Biochemist: The target is a bacterial YbhB/YbcL family Raf kinase inhibitor-like protein: MKEEVMKVTSSAIKNGAFEDKYGKRGKQFSPNGMPTYSIPFDISEVPVGTKSFAVVLEDKDAITASGFVWIHWLIANLERTSVQENESLTATDYVQGANSWASVLGKFDIAEASFYGGMAPPNSLHRYELIVYALDCKLDLSAGFRFNDLHFAMQGHILDQAVIMGTYDV

The starting minibinder is: NIPELEALLARFQAKKADTLARLGNGLEVPTKSDLFASLELEEKRENTRFYYDSLIANTRLAIRRAQ

Backbone model:
């Protein structure tokens, strides 16, 4: 019996670091300063029975600046294994949740932050994790969902997960 | 629901217009010393259009799917 070990890769990561264009040193921003040029990634070694993927991009090092983990991207109901760069604002075939710009510190309206928000560490180099979950079903989530909604909706449905990490400097 | 989505659509259309008005038209002829500032302004205007047009398109799709 062969057990599948799902893998995720991203061409946005070079030598362990995310390239500048995917964060605050890039060229594409919302009018209020959130970087919007989303990272690409590919999923492989997908478990049998997978019906959808969920994706979380998060920065645990943001605790040192904001007191909580900063959510940069939430995806539910992704049904393909390849995501191209700069898809977040225009994609129509998966559901996106609210990133941490829609927080008490970020103060964006939820509908304006229900997409990719790029790396923008304010105090030091931070480590960003892209986490992919293979799920045995699609989730009943609407645009603007929060990380806690995703977390609890996934319980009992996760077949495998994979993570990659990239740094982004101050 | 559909009325909330229609209100959101109108809000994004207004924010697009307001933001572009505050950035100017980007078609003013720059002085030679201001050429780089003019190009940067037009880049901000293009980013603003892309962002709000994307939000508008997503909201329209949500309305269509709710009907």

Structural biologist: Every structure and binding outcome here is computed rather than measured.

Biochemist: What happens with isoleucine in place of Tyr52, in the binder's third helix?

Structural biologist: Predicted affinity rises, and this mutant becomes the template for further substitutions. Tyr52 rests against target Pro31, whereas isoleucine finds no lasting partner. Elsewhere, binder Leu35 gains target Lys24 and Phe29, and binder Phe36 gains target Ser30, while binder Leu8, Thr19 and Tyr51 lose some packing. The benefit may come from that rearrangement.

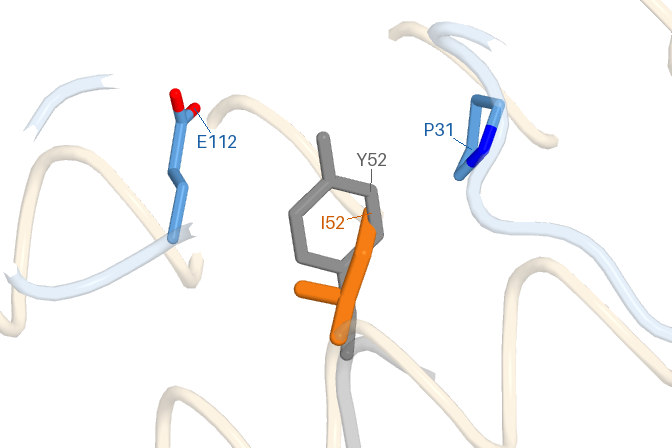
Isoleucine (orange) in place of Tyr52 (gray), with target Pro31 and Glu112 in blue. Only one of the repeated predictions is pictured each time, with dashes for its possible hydrogen bonds; the text follows the consensus of the predictions, so the two can differ.

Biochemist: And glutamine in place of Asn58, further along that helix?

Structural biologist: It is predicted to bind more weakly, so Asn58 stays. The longer amide still touches target Phe115 and adds hydrogen bonds to the target backbone at Leu89 and Ala91. However, binder Leu35 and Phe36 lose their new contacts, which may outweigh those bonds.

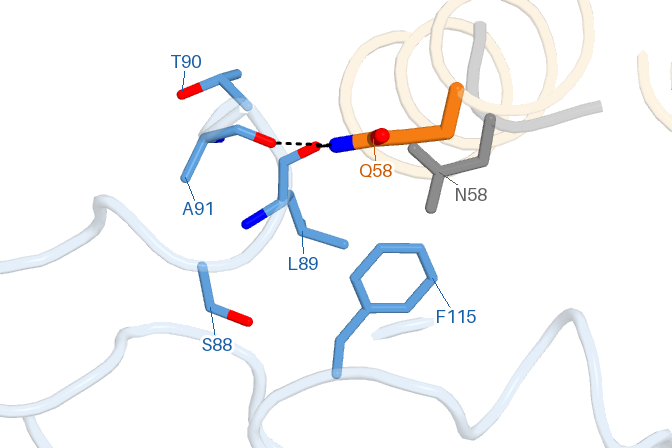
Glutamine in place of Asn58, with target Leu89, Ala91 and Phe115.

Biochemist: What about arginine in place of Asn58?

Structural biologist: Predicted affinity falls steeply. Arginine also keeps target Phe115, and bonds to the target backbone at Ser88 and Ser114, but binder Leu35 and Phe36 again let go. A longer side chain here may shift how this template sits.

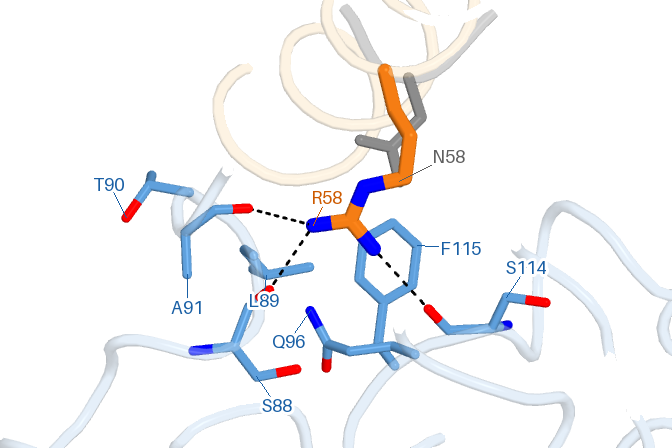
Arginine in place of Asn58, with target Ser88, Ser114 and Phe115.

Biochemist: How about glutamate in place of Leu39, tyrosine in place of Asn47 and valine in place of Phe50?

Structural biologist: That mutant is far less likely to bind, by the model, and cannot be placed reliably on the target. In the template, loop residue Leu39 lies against target Lys27 and Phe29. On the binder's third helix, Asn47 bonds to the backbone of target Lys27, and Phe50 covers target Gln28, Leu89 and Thr90. Any of the substitutions could be responsible.

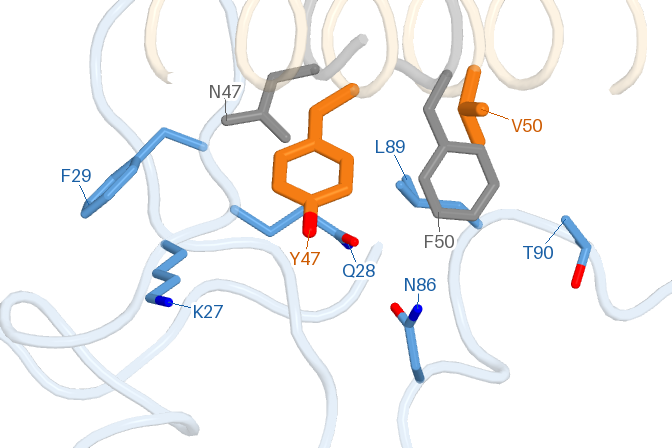
Tyrosine in place of Asn47 and valine in place of Phe50, with target Lys27, Gln28 and Leu89.

Biochemist: And glutamate in place of Leu8, isoleucine in place of Leu39 and methionine in place of Phe50?

Structural biologist: It underperforms badly in silico. Binder position 8, in the first helix, only grazes target Ala111 either way. Isoleucine loses the leucine's hold on target Lys27 and Phe29, and methionine keeps target Gln28 and Leu89 but misses Thr90. Thinner packing is a plausible cause, though no substitution is isolated.

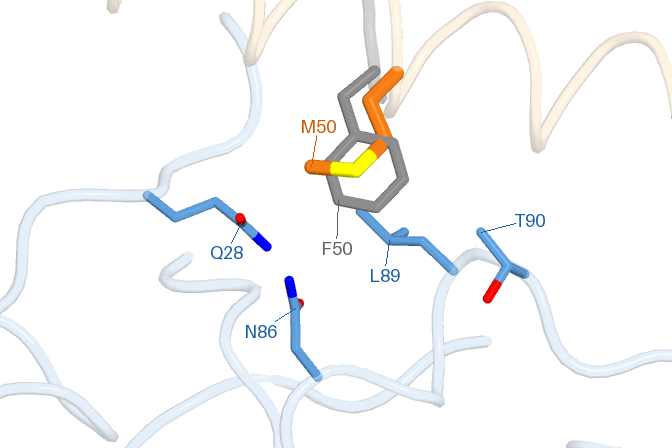
Methionine in place of Phe50, with target Gln28, Leu89 and Thr90.

Biochemist: What of isoleucine in place of Leu39, aspartate in place of Thr48 and phenylalanine in place of Leu55?

Structural biologist: The combination is predicted to be very harmful, and no trustworthy complex emerges. In the template's third helix, Thr48 meets target Pro31, and Leu55 meets target Glu112 and Phe115. A charge against proline or a crowding ring could be costly, but their effects cannot be separated from the isoleucine's.

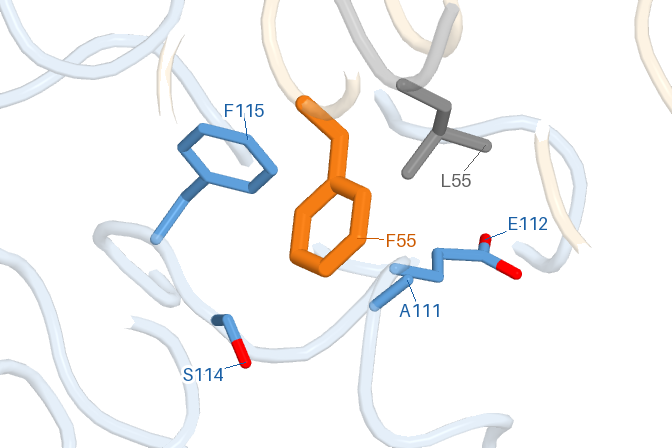
Phenylalanine in place of Leu55, with target Glu112 and Phe115.

Biochemist: What does histidine in place of Tyr51 do?

Structural biologist: Predicted affinity drops sharply, leaving the binder's position uncertain. From the middle of the third helix, Tyr51 contacts target Ser30, Pro31 and Phe115 and bonds to the backbone of target Glu112. Histidine is probably too short and polar to do both jobs.

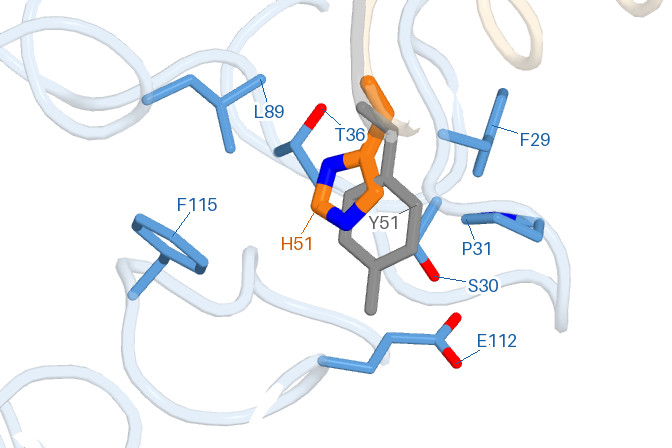
Histidine in place of Tyr51, with target Ser30, Pro31, Glu112 and Phe115.

Biochemist: And glutamine in place of Asn47, with histidine in place of both Phe50 and Tyr51?

Structural biologist: This is predicted to bind far more weakly, again without a dependable docking. Histidine at 51 is damaging alone, so this says little about disturbing the other two residues, which both lean on target Gln28 in the template.

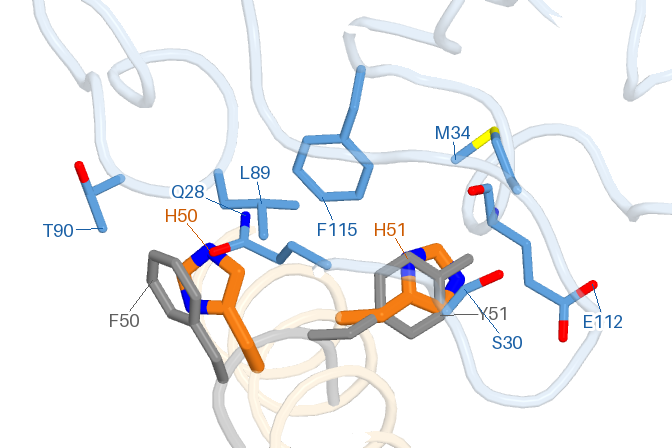
Histidine in place of Phe50 and Tyr51, overlaid on the template's pose, with target Gln28, Leu89 and Glu112.

Biochemist: What about leucine in place of Ser33, in a binder loop?

Structural biologist: By the model, it is much less likely to bind. Serine only brushes target Pro31, Asn32 and Gly33. Leucine makes no stable contact, and binder Leu35 and Phe36 lose their packing. A greasy side chain may suit this stretch of target backbone poorly, though the contacts hardly explain so large a drop.

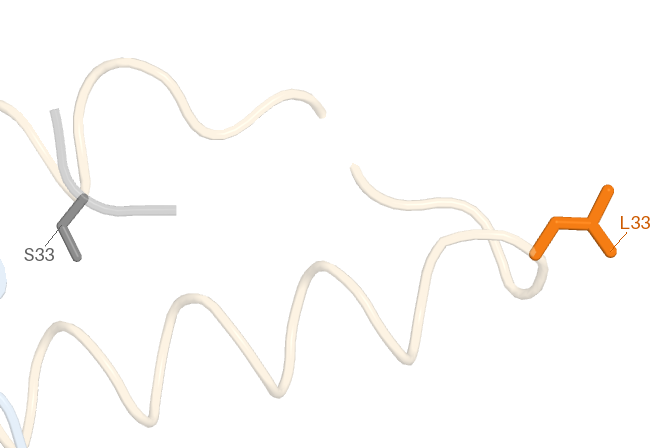
Leucine in place of Ser33, with the old binder overlaid on the new pose.

Biochemist: And leucine in place of Phe12, glycine in place of Ser33 and aspartate in place of Glu43?

Structural biologist: Predicted affinity falls a long way. The first helix loses Phe12's packing against target Ala111, and glycine holds nothing. The third helix loses Glu43's salt bridge to target Lys27, presumably because aspartate is shorter. Which loss matters most is unresolved.

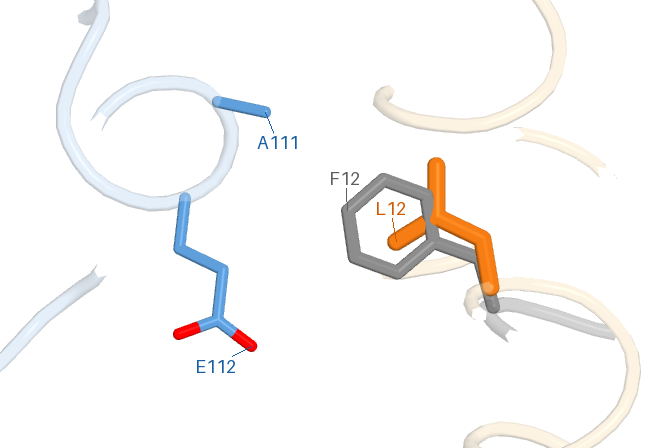
Leucine in place of Phe12, with target Ala111 and Glu112.

Biochemist: How does tryptophan in place of Asn47 fare?

Structural biologist: It is predicted to be very harmful, with no convincing bound arrangement. The small amide fits against target Gln28 while bonding to the backbone of target Lys27. A bulky indole probably cannot reproduce that fit.

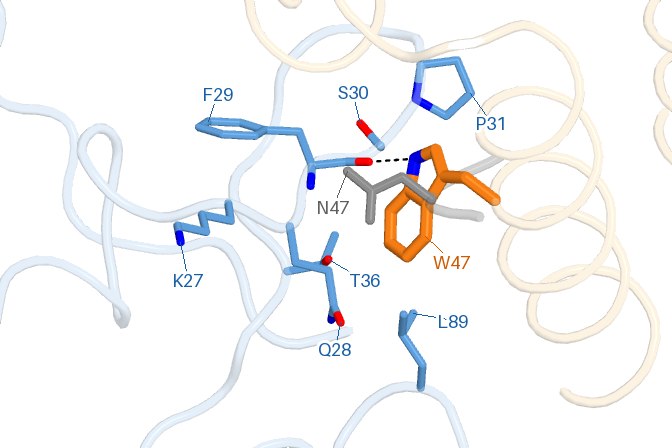
Tryptophan in place of Asn47, with target Lys27, Gln28 and Phe29.

Biochemist: And glycine in place of Leu35, in the second helix?

Structural biologist: This mutant is predicted to bind more tightly and becomes the template. Glycine only skims target Lys24 and Phe29, where leucine packs. Binder Phe36 now reaches target Phe29 as binder Leu39 leaves it, and binder Thr19 regains target Pro31. Removing the side chain may let the two aromatic rings meet. It also suggests that losing Leu35's contacts does not by itself explain the earlier setbacks.

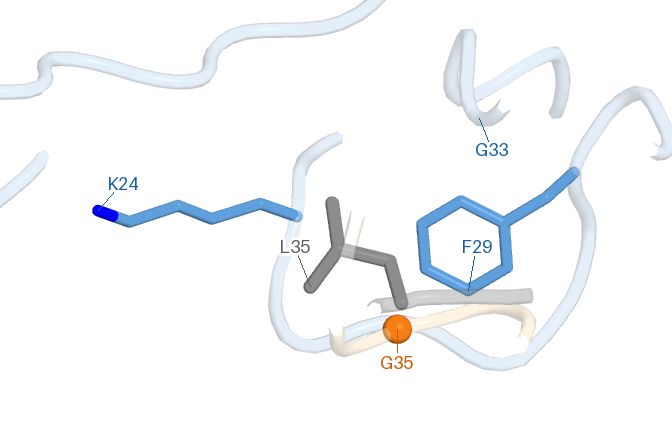
Glycine in place of Leu35, with target Lys24, Phe29 and Gly33.

Biochemist: What about tyrosine in place of Ile52, glutamate in place of Ile56 and glutamine in place of Asn58?

Structural biologist: It outperforms the template in silico, and all three are carried forward. The restored Tyr52 meets target Pro31 again, while binder position 56 has no steady partner before or after. Gln58 bonds to the target backbone at Leu89 and Ala91, and binder Arg65 to that of target Thr92, although binder Ser54 loses its backbone bond. Tyr52 and Gln58 each fare worse in earlier single comparisons, so their value may depend on Gly35, Glu56 or each other.

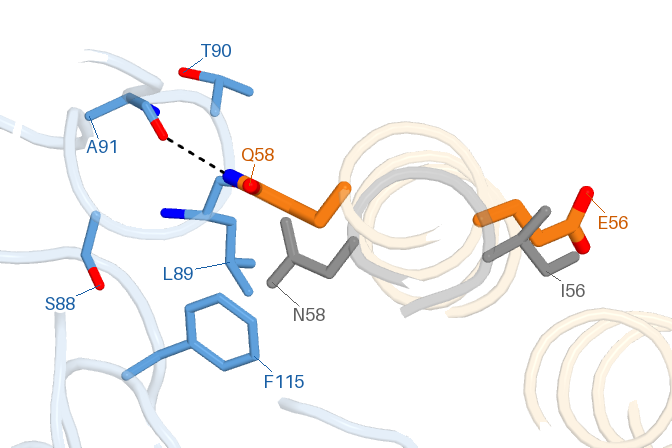
Glutamine in place of Asn58 and glutamate in place of Ile56, with target Leu89, Ala91 and Phe115.

Biochemist: And histidine in place of Lys15, glutamine in place of Ser33 and tyrosine in place of Phe50?

Structural biologist: Predicted affinity falls, so the template stands. Lys15, in the first helix, forms salt bridges with target Asp109 and Glu112, whereas the shorter, mostly neutral histidine scarcely reaches the latter. Glutamine touches target Gly33 without serine's hydrogen bond, and tyrosine misses target Thr90. Each loss may contribute.

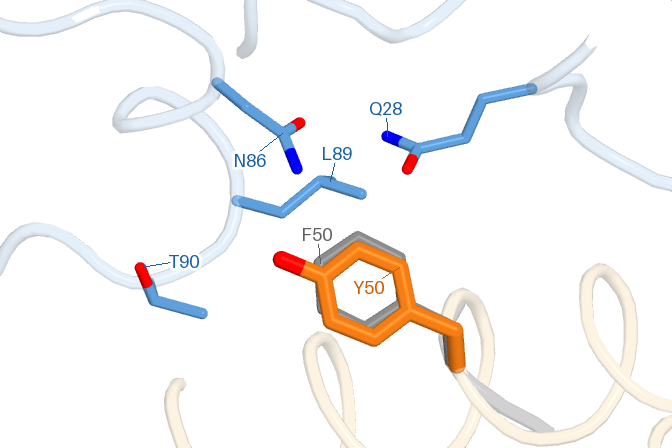
Tyrosine in place of Phe50, with target Gln28, Leu89 and Thr90.

Biochemist: What does glutamine in place of Lys32 do?

Structural biologist: It is predicted to be harmless, with no real gain, so Lys32 stays. In this binder loop, either residue pairs backbone to backbone with target Asn32 and bonds to the backbone of target Gly106. The positive charge therefore seems dispensable.

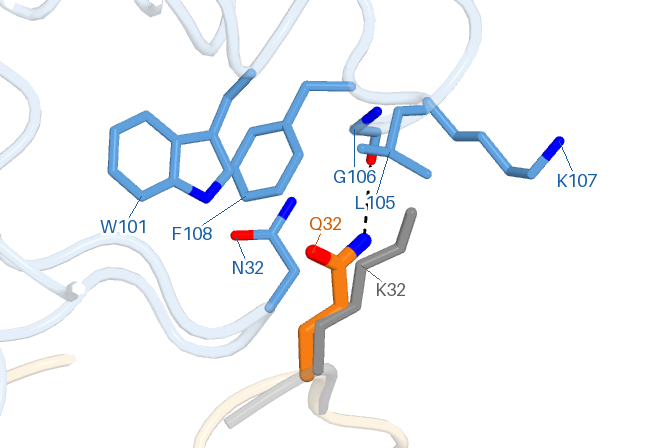
Glutamine in place of Lys32, with target Asn32 and Gly106.

Biochemist: And methionine in place of Lys15, lysine in place of Thr48 and arginine in place of Tyr51?

Structural biologist: That mutant is predicted to bind far more weakly, and its placement is unreliable. Methionine cannot form lysine's salt bridges, and the other substitutions put charges where the template packs around target Pro31. All are plausible culprits.

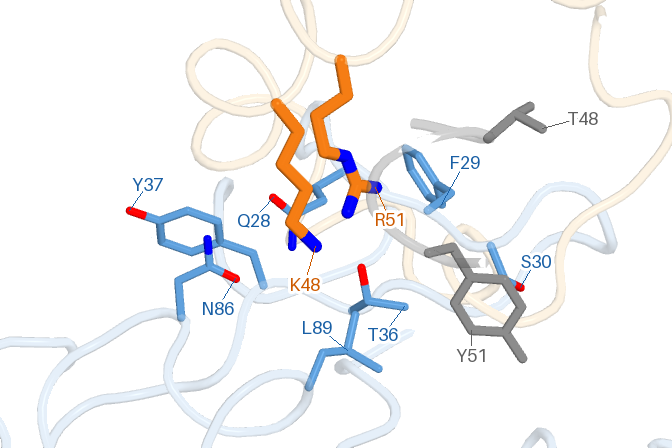
Arginine in place of Tyr51 and lysine in place of Thr48, overlaid on the template's pose, with target Phe29, Ser30 and Leu89.

Biochemist: Which design comes out best overall?

Structural biologist: The one with glycine in place of Leu35, glutamate in place of Ile56 and glutamine in place of Asn58, with position 52 back to tyrosine. Its interface is modelled confidently, and it is predicted to bind far more tightly than the start: NIPELEALLARFQAKKADTLARLGNGLEVPTKSDGFASLELEEKRENTRFYYDSLEAQTRLAIRRAQ

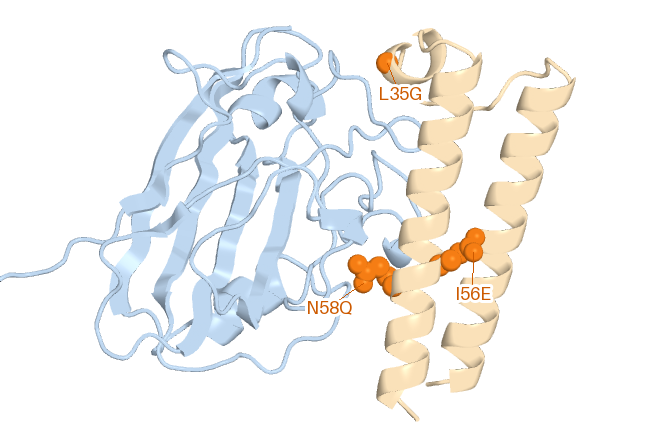
The final complex, with the target pale blue, the binder pale orange and side chains that differ from the start as orange spheres.

Biochemist: So what does this target want from a binder?

Structural biologist: The predictions favor a third helix that combines packing with hydrogen bonds to the target backbone. Single substitutions give the clearest support to binder Tyr51, spanning target Pro31 and Glu112, and to the compact amide of binder Asn47 beside target Lys27. Less directly, combined substitutions support binder Phe50 against target Leu89 and Thr90, an uncharged Thr48 at target Pro31, and Leu55 at target Phe115. Binder Gln58 fits the best design but is not favored in every setting.

Around that core, they favor complementary charges, with binder Arg11 and Lys15 facing the target's acidic Asp109 and Glu112 patch, and binder Glu43 facing target Lys27. In the binder's middle segment, they prefer serine at 33 and glycine at 35, with Phe36 against target Phe29. They argue against bulk at binder position 47, histidine at 51, leucine at 33 and arginine at 58, and against assuming that an added hydrogen bond helps when packing elsewhere is lost.